A lone tryptophan sits on a strand of this target, a bacterial multi-ubiquitin domain-containing protein, in a site ringed by both acidic and basic side chains. The binder is an antibody Fv, with its heavy chain (HC) and light chain (LC) each numbered sequentially. All structures and outcomes here are computed, and no experiment stands behind them.

Target: MAVEKDIEVEVWVNDKPVVLRGVRQTGASIKQAAITEGVRIDEDFVLSIELGGGRTKLVGDDDEVVVRAGERFLAIENDDNS

Starting design: VH: EVQLQQSGPELVKPGASVKMSCKASGYTFTGFVIHWVKQKPGQGLEWIGYIQILDGETKYNEKFKGKATLTSDKSSSTAYMELSSLTSEDSAVYYCARGYLFKYWGQGTLVTVSA VL: DIVMTQSPATLSVTPGDRVSLSCRASQSVSDYLHWYRQKSHESPRLLIKYANQLMSGIPSRFSGSGSGSDFTLSINSVEPEDVGVYYCQNSKGDRFTFGSGTKLEIK

Structure prediction before any mutation:
Amino acid sequence: MAVEKDIEVEVWVNDKPVVLRGVRQTGASIKQAAITEGVRIDEDFVLSIELGGGRTKLVGDDDEVVVRAGERFLAIENDDNS
Amino acid sequence: EVQLQQSGPELVKPGASVKMSCKASGYTFTGFVIHWVKQKPGQGLEWIGYIQILDGETKYNEKFKGKATLTSDKSSSTAYMELSSLTSEDSAVYYCARGYLFKYWGQGTLVTVSA
Amino acid sequence: DIVMTQSPATLSVTPGDRVSLSCRASQSVSDYLHWYRQKSHESPRLLIKYANQLMSGIPSRFSGSGSGSDFTLSINSVEPEDVGVYYCQNSKGDRFTFGSGTKLEIK
Repeated sequence: MAVEKDIEVEVWVNDKPVVLRGVRQTGASIKQAAITEGVRIDEDFVLSIELGGGRTKLVGDDDEVVVRAGERFLAIENDDNS
Repeated sequence: EVQLQQSGPELVKPGASVKMSCKASGYTFTGFVIHWVKQKPGQGLEWIGYIQILDGETKYNEKFKGKATLTSDKSSSTAYMELSSLTSEDSAVYYCARGYLFKYWGQGTLVTVSA
Repeated sequence: DIVMTQSPATLSVTPGDRVSLSCRASQSVSDYLHWYRQKSHESPRLLIKYANQLMSGIPSRFSGSGSGSDFTLSINSVEPEDVGVYYCQNSKGDRFTFGSGTKLEIK
């Protein structure tokens, strides 16, 4: 049985593929992996996971998520500066 | 190290079918898609489709629906493509590739359709 | 389908030349445009993702530019090892369309 950190899964962030190391992630770790892979976001973006049927669920920076290959995340710029 | 080892060359007659394999190693097979790509001799690359290994979902280039069938076997870490109703237009090298951005490729399988 | 058109079809150059390879999409693909090189008798290799992001291990003489429908791959000083066929490829909307290819060869 592989150690959880040795498991790689490919997900989408803003329609761009991102490889995550380990299936146990947080909102912060998903955004960091996306930044490392060249997705044009930063750590202050708001992350959501797509649930199908147009529904989404927020994933906070400290929220734990078990990810599956092919899942789709959306990171949107935080607009509470205005 | 990520490797995709494809099955050997095939010489087949028109009207037959052929099934080729792409054996994956060095990574978590269920974590990525496997694409298939056609390249006729001296010509460019043509995307056939992909299979999401985790759940078996497939997506096809419309041109290849009814021609190509993508499957996989998780226990052997092997993806398969079957081509049906072969014609001379199907003579090509066929590649498998891992990941949405085609980062890792197999060495190709030559299919020759000869009357 | 989105058609990817590359020009020129063949480019014959001398080592040290600066070259530019063109790729035009029939519809906007935003930055979902990638470049591959295929050397003779080899599988393709991903060089540049998202128009201008150079993959690890690719020499810095390679660069990419453009967005939307008009893209360029540049090599600022061609070396003999750069021979091969260069393909652009769009990935927008899970449609993985390759361009027609530009063959780069040394005189």

Residues marked HC or LC belong to the antibody, and unmarked ones to the target.

The first variant is LC Tyr50→Arg, in CDR-L2, where the tyrosine rests against Lys16. Relative to the starting design, the edit is predicted to be strongly deleterious. No reliable binding pose emerges, plausibly because a positive side chain now faces a positive lysine.

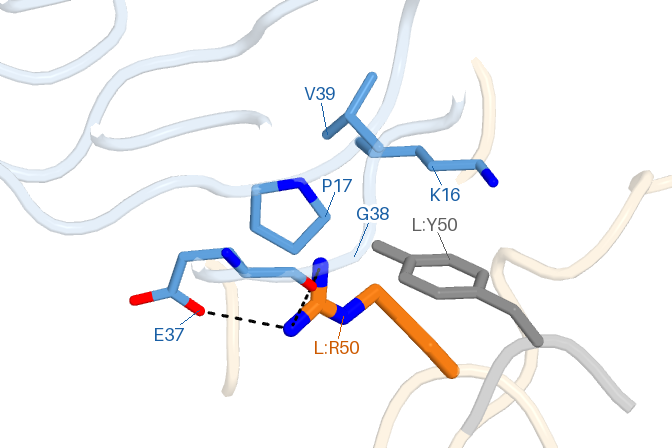
LC Tyr50→Arg near Lys16, Pro17 and Glu37, with the old side chain gray, the new one orange and target residues blue. Throughout, dashed lines are the polar contacts of just the one model drawn; the description keeps to bonds found in a majority of the models.

Next, LC Asn52→Asp in CDR-L2 comes with LC Asp94→Gly in CDR-L3. The asparagine hydrogen-bonds to Arg40, and the aspartate forms a salt bridge with Arg72. The modelled interface deteriorates. LC Asp52 pairs with Arg40, but LC Gly94 makes no lasting contact. Losing that side chain may cost more than the new bridge returns, though the edits are not separated.

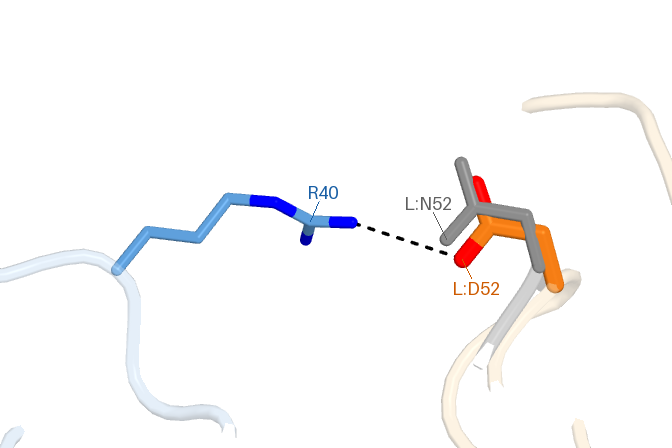
LC Asn52→Asp beside Arg40.

HC Leu54→Asp and LC Tyr32→Asp follow together. The CDR-H2 leucine lies against Arg68 and Ala69, while the CDR-L1 tyrosine touches Asp15 and Lys16 and hydrogen-bonds to the Asn14 backbone. The pair is predicted to improve binding and becomes the current lead. HC Asp54 forms a salt bridge with Arg68, and LC Asp32 with Lys16. Matching these basic residues with acids probably helps, but either edit could carry the gain.

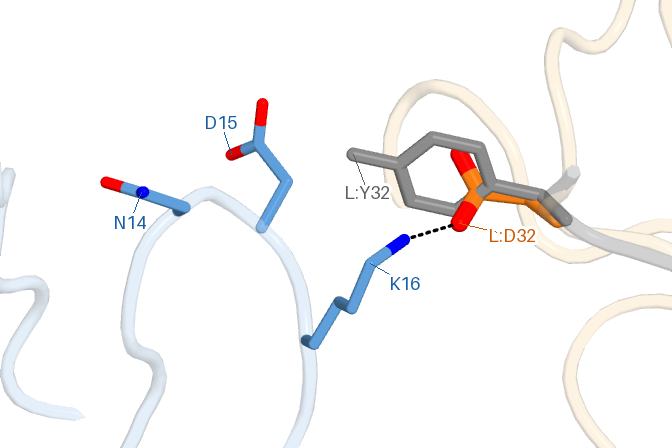
LC Tyr32→Asp with Asn14, Asp15 and Lys16.

HC Phe32→Lys replaces a CDR-H1 ring that lies across Glu8, Glu10 and Val19. This variant is far inferior to the current lead by the score, and the model cannot place it with confidence. Lysine might seem to suit the glutamates, but the surface appears to need a broad nonpolar face over the valine and the glutamates' carbon stems.

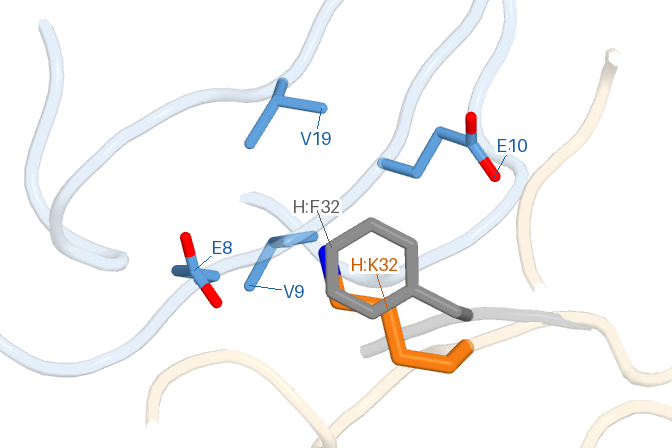
HC Phe32→Lys laid onto the earlier design's pose, with Glu8, Glu10 and Val19.

In CDR-H3, HC Tyr100→His changes a residue that contacts Glu10, Trp12 and Pro17, with hydrogen bonds to Trp12 and, through its backbone, to Glu10. The edit is predicted to be beneficial and is carried forward. Histidine keeps the packing and the backbone bond but drops the bond to Trp12. Elsewhere, HC Thr28 trades its contacts with Glu8 for packing on Ile7. The smaller ring may fit more easily, although the contacts do not clearly explain the gain.

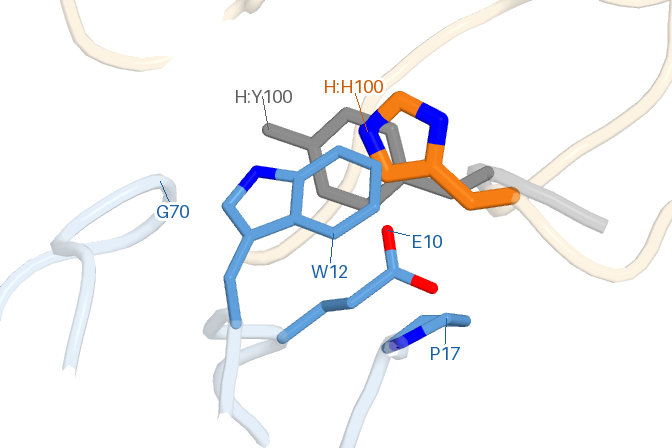
HC Tyr100→His among Glu10, Trp12 and Pro17.

LC Asp32→Gln alters the recently added salt-bridge partner of Lys16. The predicted effect is neutral, so the current lead keeps its aspartate. Glutamine hydrogen-bonds to the Asp15 backbone instead, suggesting that one polar contact can stand in for another here.

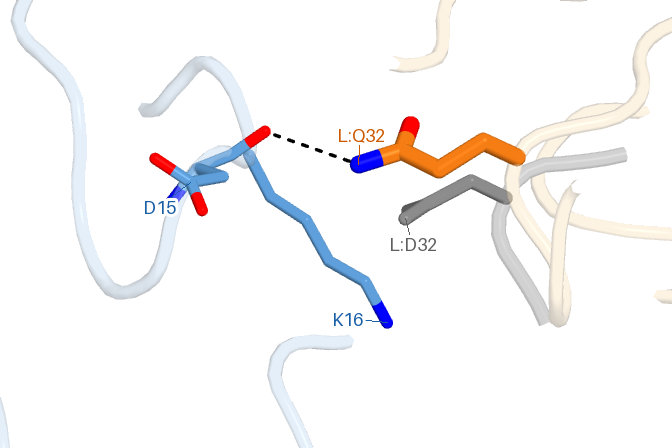
LC Asp32→Gln beside Asp15 and Lys16.

Both edits of the next variant fall in CDR-H1: HC Thr28→Gln, at the contact with Ile7, and HC Phe32→Gly, over Glu8, Glu10 and Val19. The modelled interface deteriorates sharply. Glutamine still reaches Ile7, and framework LC Lys49 gains a salt bridge with Glu37, but glycine only grazes Glu10 and Ala69. Given the lysine result, the missing ring is the likelier cause.

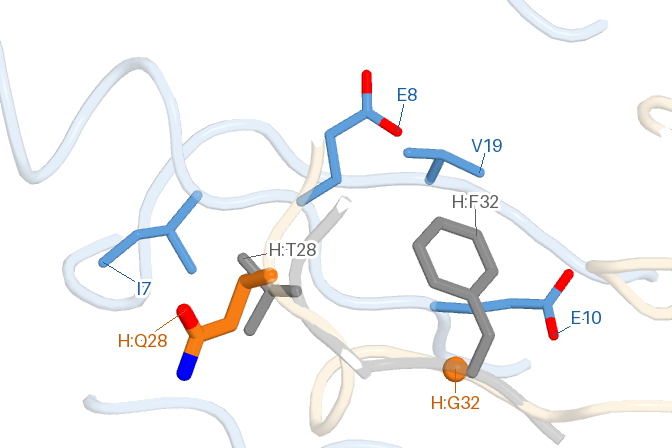
HC Phe32→Gly and HC Thr28→Gln with Ile7, Glu8, Glu10 and Val19.

HC Phe32→Asp changes the same ring, alongside LC Phe96→Trp, a CDR-L3 position that just brushes Trp12. The combination is predicted to impair binding severely, and no dependable pose is found. Aspartate would remove the packing and put negative charge beside the glutamates. The tryptophan's own effect is unknown.

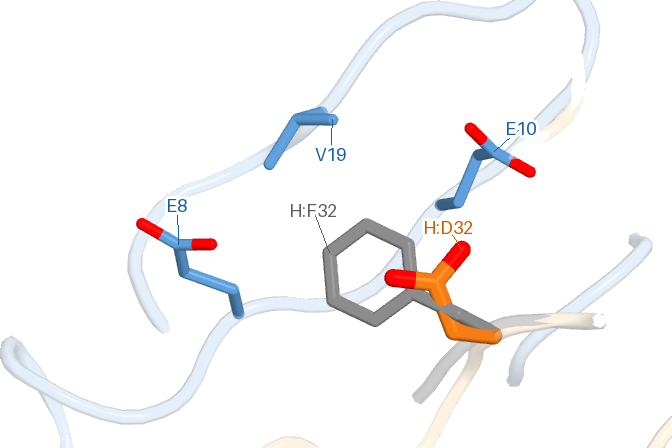
HC Phe32→Asp with Glu8, Glu10 and Val19, in the variant carrying LC Phe96→Trp.

Another variant joins HC Phe32→Asp to LC Asp32→Gly, changing both the ring on the strands and a partner of Lys16. By the score it is greatly inferior. Again the model settles on no trustworthy pose, which points to the shared HC edit, though the glycine may contribute.

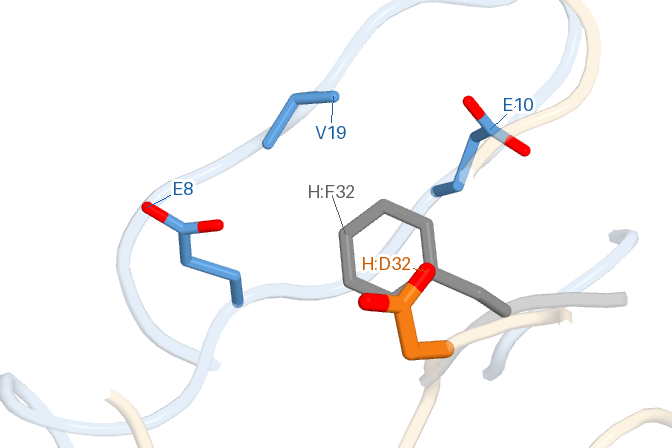
HC Phe32→Asp with Glu8, Glu10 and Val19, in the variant carrying LC Asp32→Gly.

HC Gly99→Leu in CDR-H3 is combined with LC Gln53→Ala in CDR-L2. The glycine makes only a glancing contact with Glu10, and the glutamine hydrogen-bonds to the Gly38 backbone. The result is predicted to be strongly deleterious. Leucine merely skims Glu10 and Val19, alanine has no stable contact, and HC Phe32 picks up Val9. Either the lost hydrogen bond or the added bulk could be responsible.

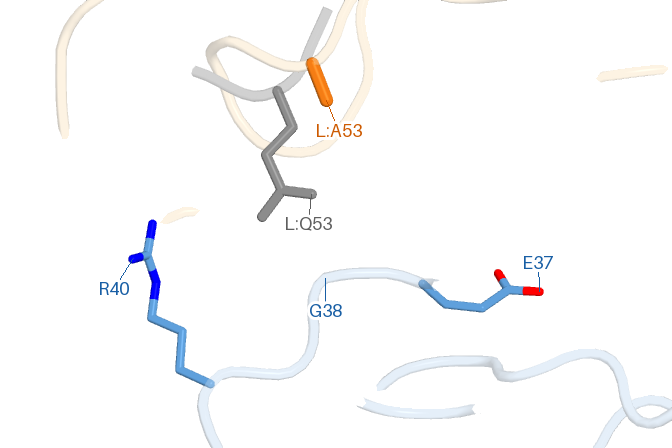
LC Gln53→Ala near Glu37, Gly38 and Arg40.

HC Gln52→Phe edits a CDR-H2 residue that leans on Ala69. Predicted binding is heavily impaired. The antibody shifts, the phenylalanine lands on the target's Ala28, Ser29 and Gln32, and LC Asp94 loses its salt bridge with Arg72. The original arrangement probably cannot accommodate the ring.

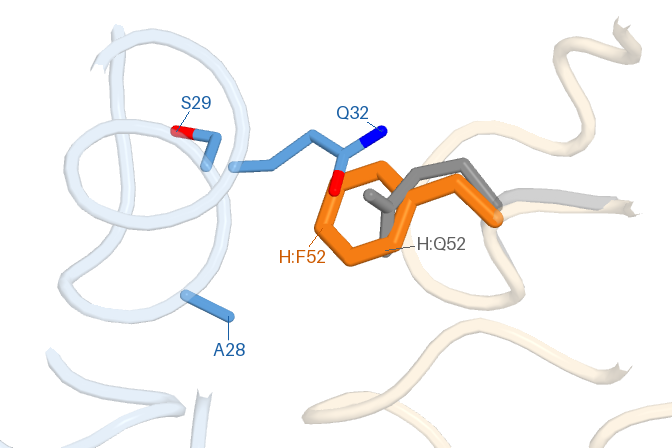
HC Gln52→Phe with the target's Ala28, Ser29 and Gln32, the old binder laid onto the new pose.

HC Gly31→Lys and LC Asp31→Phe alter the first CDR of each chain. The glycine makes a backbone-to-backbone hydrogen bond with Glu10, and the aspartate forms salt bridges with Lys16 and Arg40. This variant is inferior by the score. Lysine keeps the backbone bond and adds packing on Ile7 and Val9, phenylalanine rests on Arg40, and LC Lys49 pairs with Glu37. These contacts seemingly do not repay the lost charge pairing, although neither edit is tested alone.

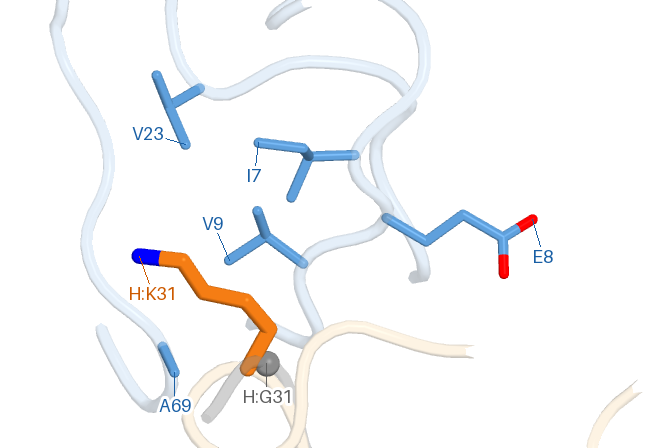
HC Gly31→Lys near Ile7, Glu8 and Val9.

Two conservative edits come next: HC Asp54→Glu, at the salt bridge with Arg68, and LC Phe96→Tyr, at the fringe of Trp12. The modelled interface improves, and both enter the current lead. Glutamate keeps the bridge and also packs against Arg68, tyrosine remains marginal, and LC Lys49 bridges to Glu37. The longer acid's reach is a reasonable explanation, but its share is not isolated.

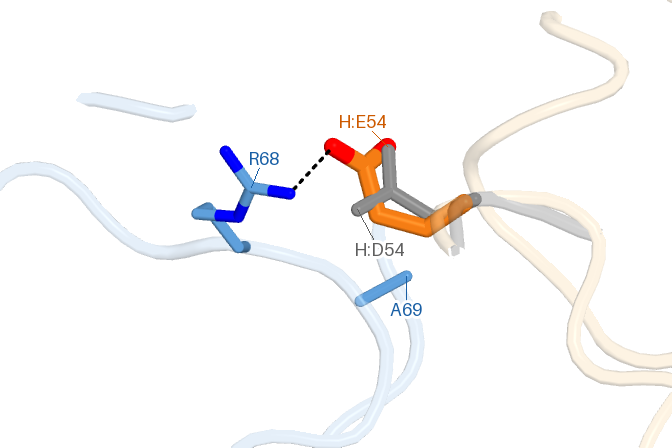
HC Asp54→Glu with Arg68 and Ala69.

HC Gly99→Leu now appears alone, at the position that grazes Glu10. It is predicted to be highly deleterious. Leucine again makes little contact with Glu10 and Val19, while HC Thr28 loses Ile7 and HC Glu54 gains Ala69. This edit is thus enough for a large loss, perhaps because the loop needs glycine's compactness or flexibility.

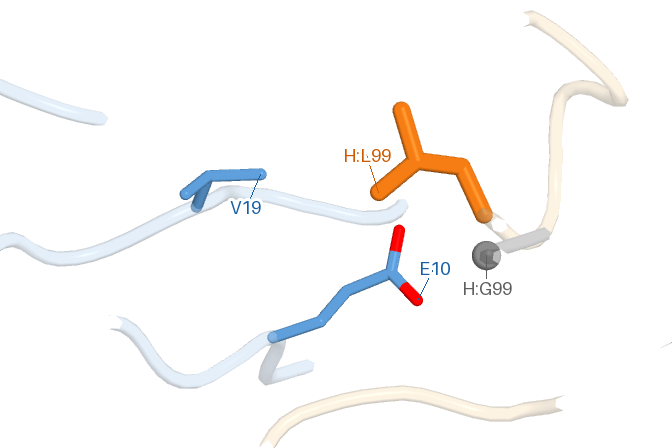
HC Gly99→Leu near Glu10 and Val19.

LC Tyr50→Gln is paired with LC Asp94→Val. The tyrosine lies against Lys16, and the aspartate packs on Trp12 while bridging to Arg72. The modelled interface is about as good as before, so the current lead stands. Glutamine both packs on and hydrogen-bonds to Lys16, and valine keeps the Trp12 contact without the bridge. Neither the ring nor the charge looks essential, though opposing effects could cancel.

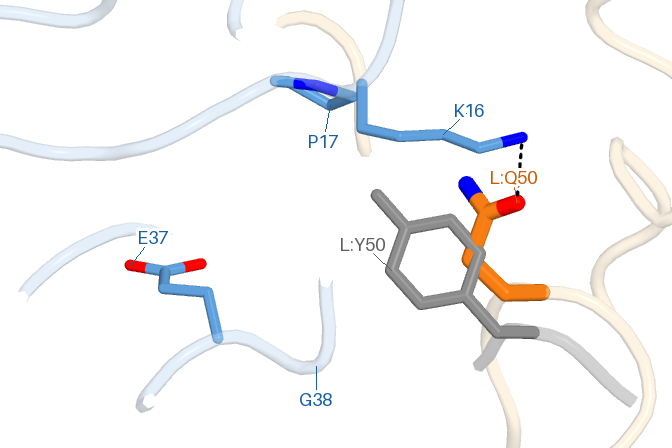
LC Tyr50→Gln near Lys16, Pro17 and Glu37.

The best design overall carries HC Leu54→Glu (by way of Asp), HC Tyr100→His, LC Tyr32→Asp and LC Phe96→Tyr. It is far superior to the start by the score, with a confidently modelled interface.

Final design: VH: EVQLQQSGPELVKPGASVKMSCKASGYTFTGFVIHWVKQKPGQGLEWIGYIQIEDGETKYNEKFKGKATLTSDKSSSTAYMELSSLTSEDSAVYYCARGHLFKYWGQGTLVTVSA VL: DIVMTQSPATLSVTPGDRVSLSCRASQSVSDDLHWYRQKSHESPRLLIKYANQLMSGIPSRFSGSGSGSDFTLSINSVEPEDVGVYYCQNSKGDRYTFGSGTKLEIK

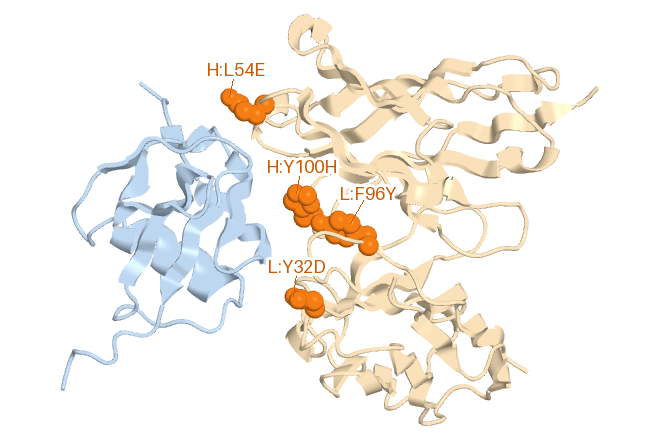
The final complex, with the target pale blue, the binder pale orange and side chains that differ from the start as orange spheres.

For this target, the predictions favor ring packing on the strands, surrounded by complementary polar groups. Keep phenylalanine at HC 32 over Glu8, Glu10 and Val19, histidine at HC 100 against Glu10, Trp12 and Pro17, and glycine at HC 99. The backbones of HC 31 and HC 100 hydrogen-bond to Glu10.

Around that core, the best model places glutamate at HC 54 for Arg68 and aspartates at LC 31 and LC 32 for Lys16, while HC Arg98 and LC Lys49 meet Glu8 and Glu37. There is some latitude: glutamine serves at LC 32, and glutamine at LC 50 is tolerated together with valine at LC 94.

The predictions argue against arginine at LC 50, charged residues or glycine at HC 32, leucine at HC 99 and phenylalanine at HC 52. With less certainty, they also disfavor removing the acid at LC 31 or the whole side chain at LC 94.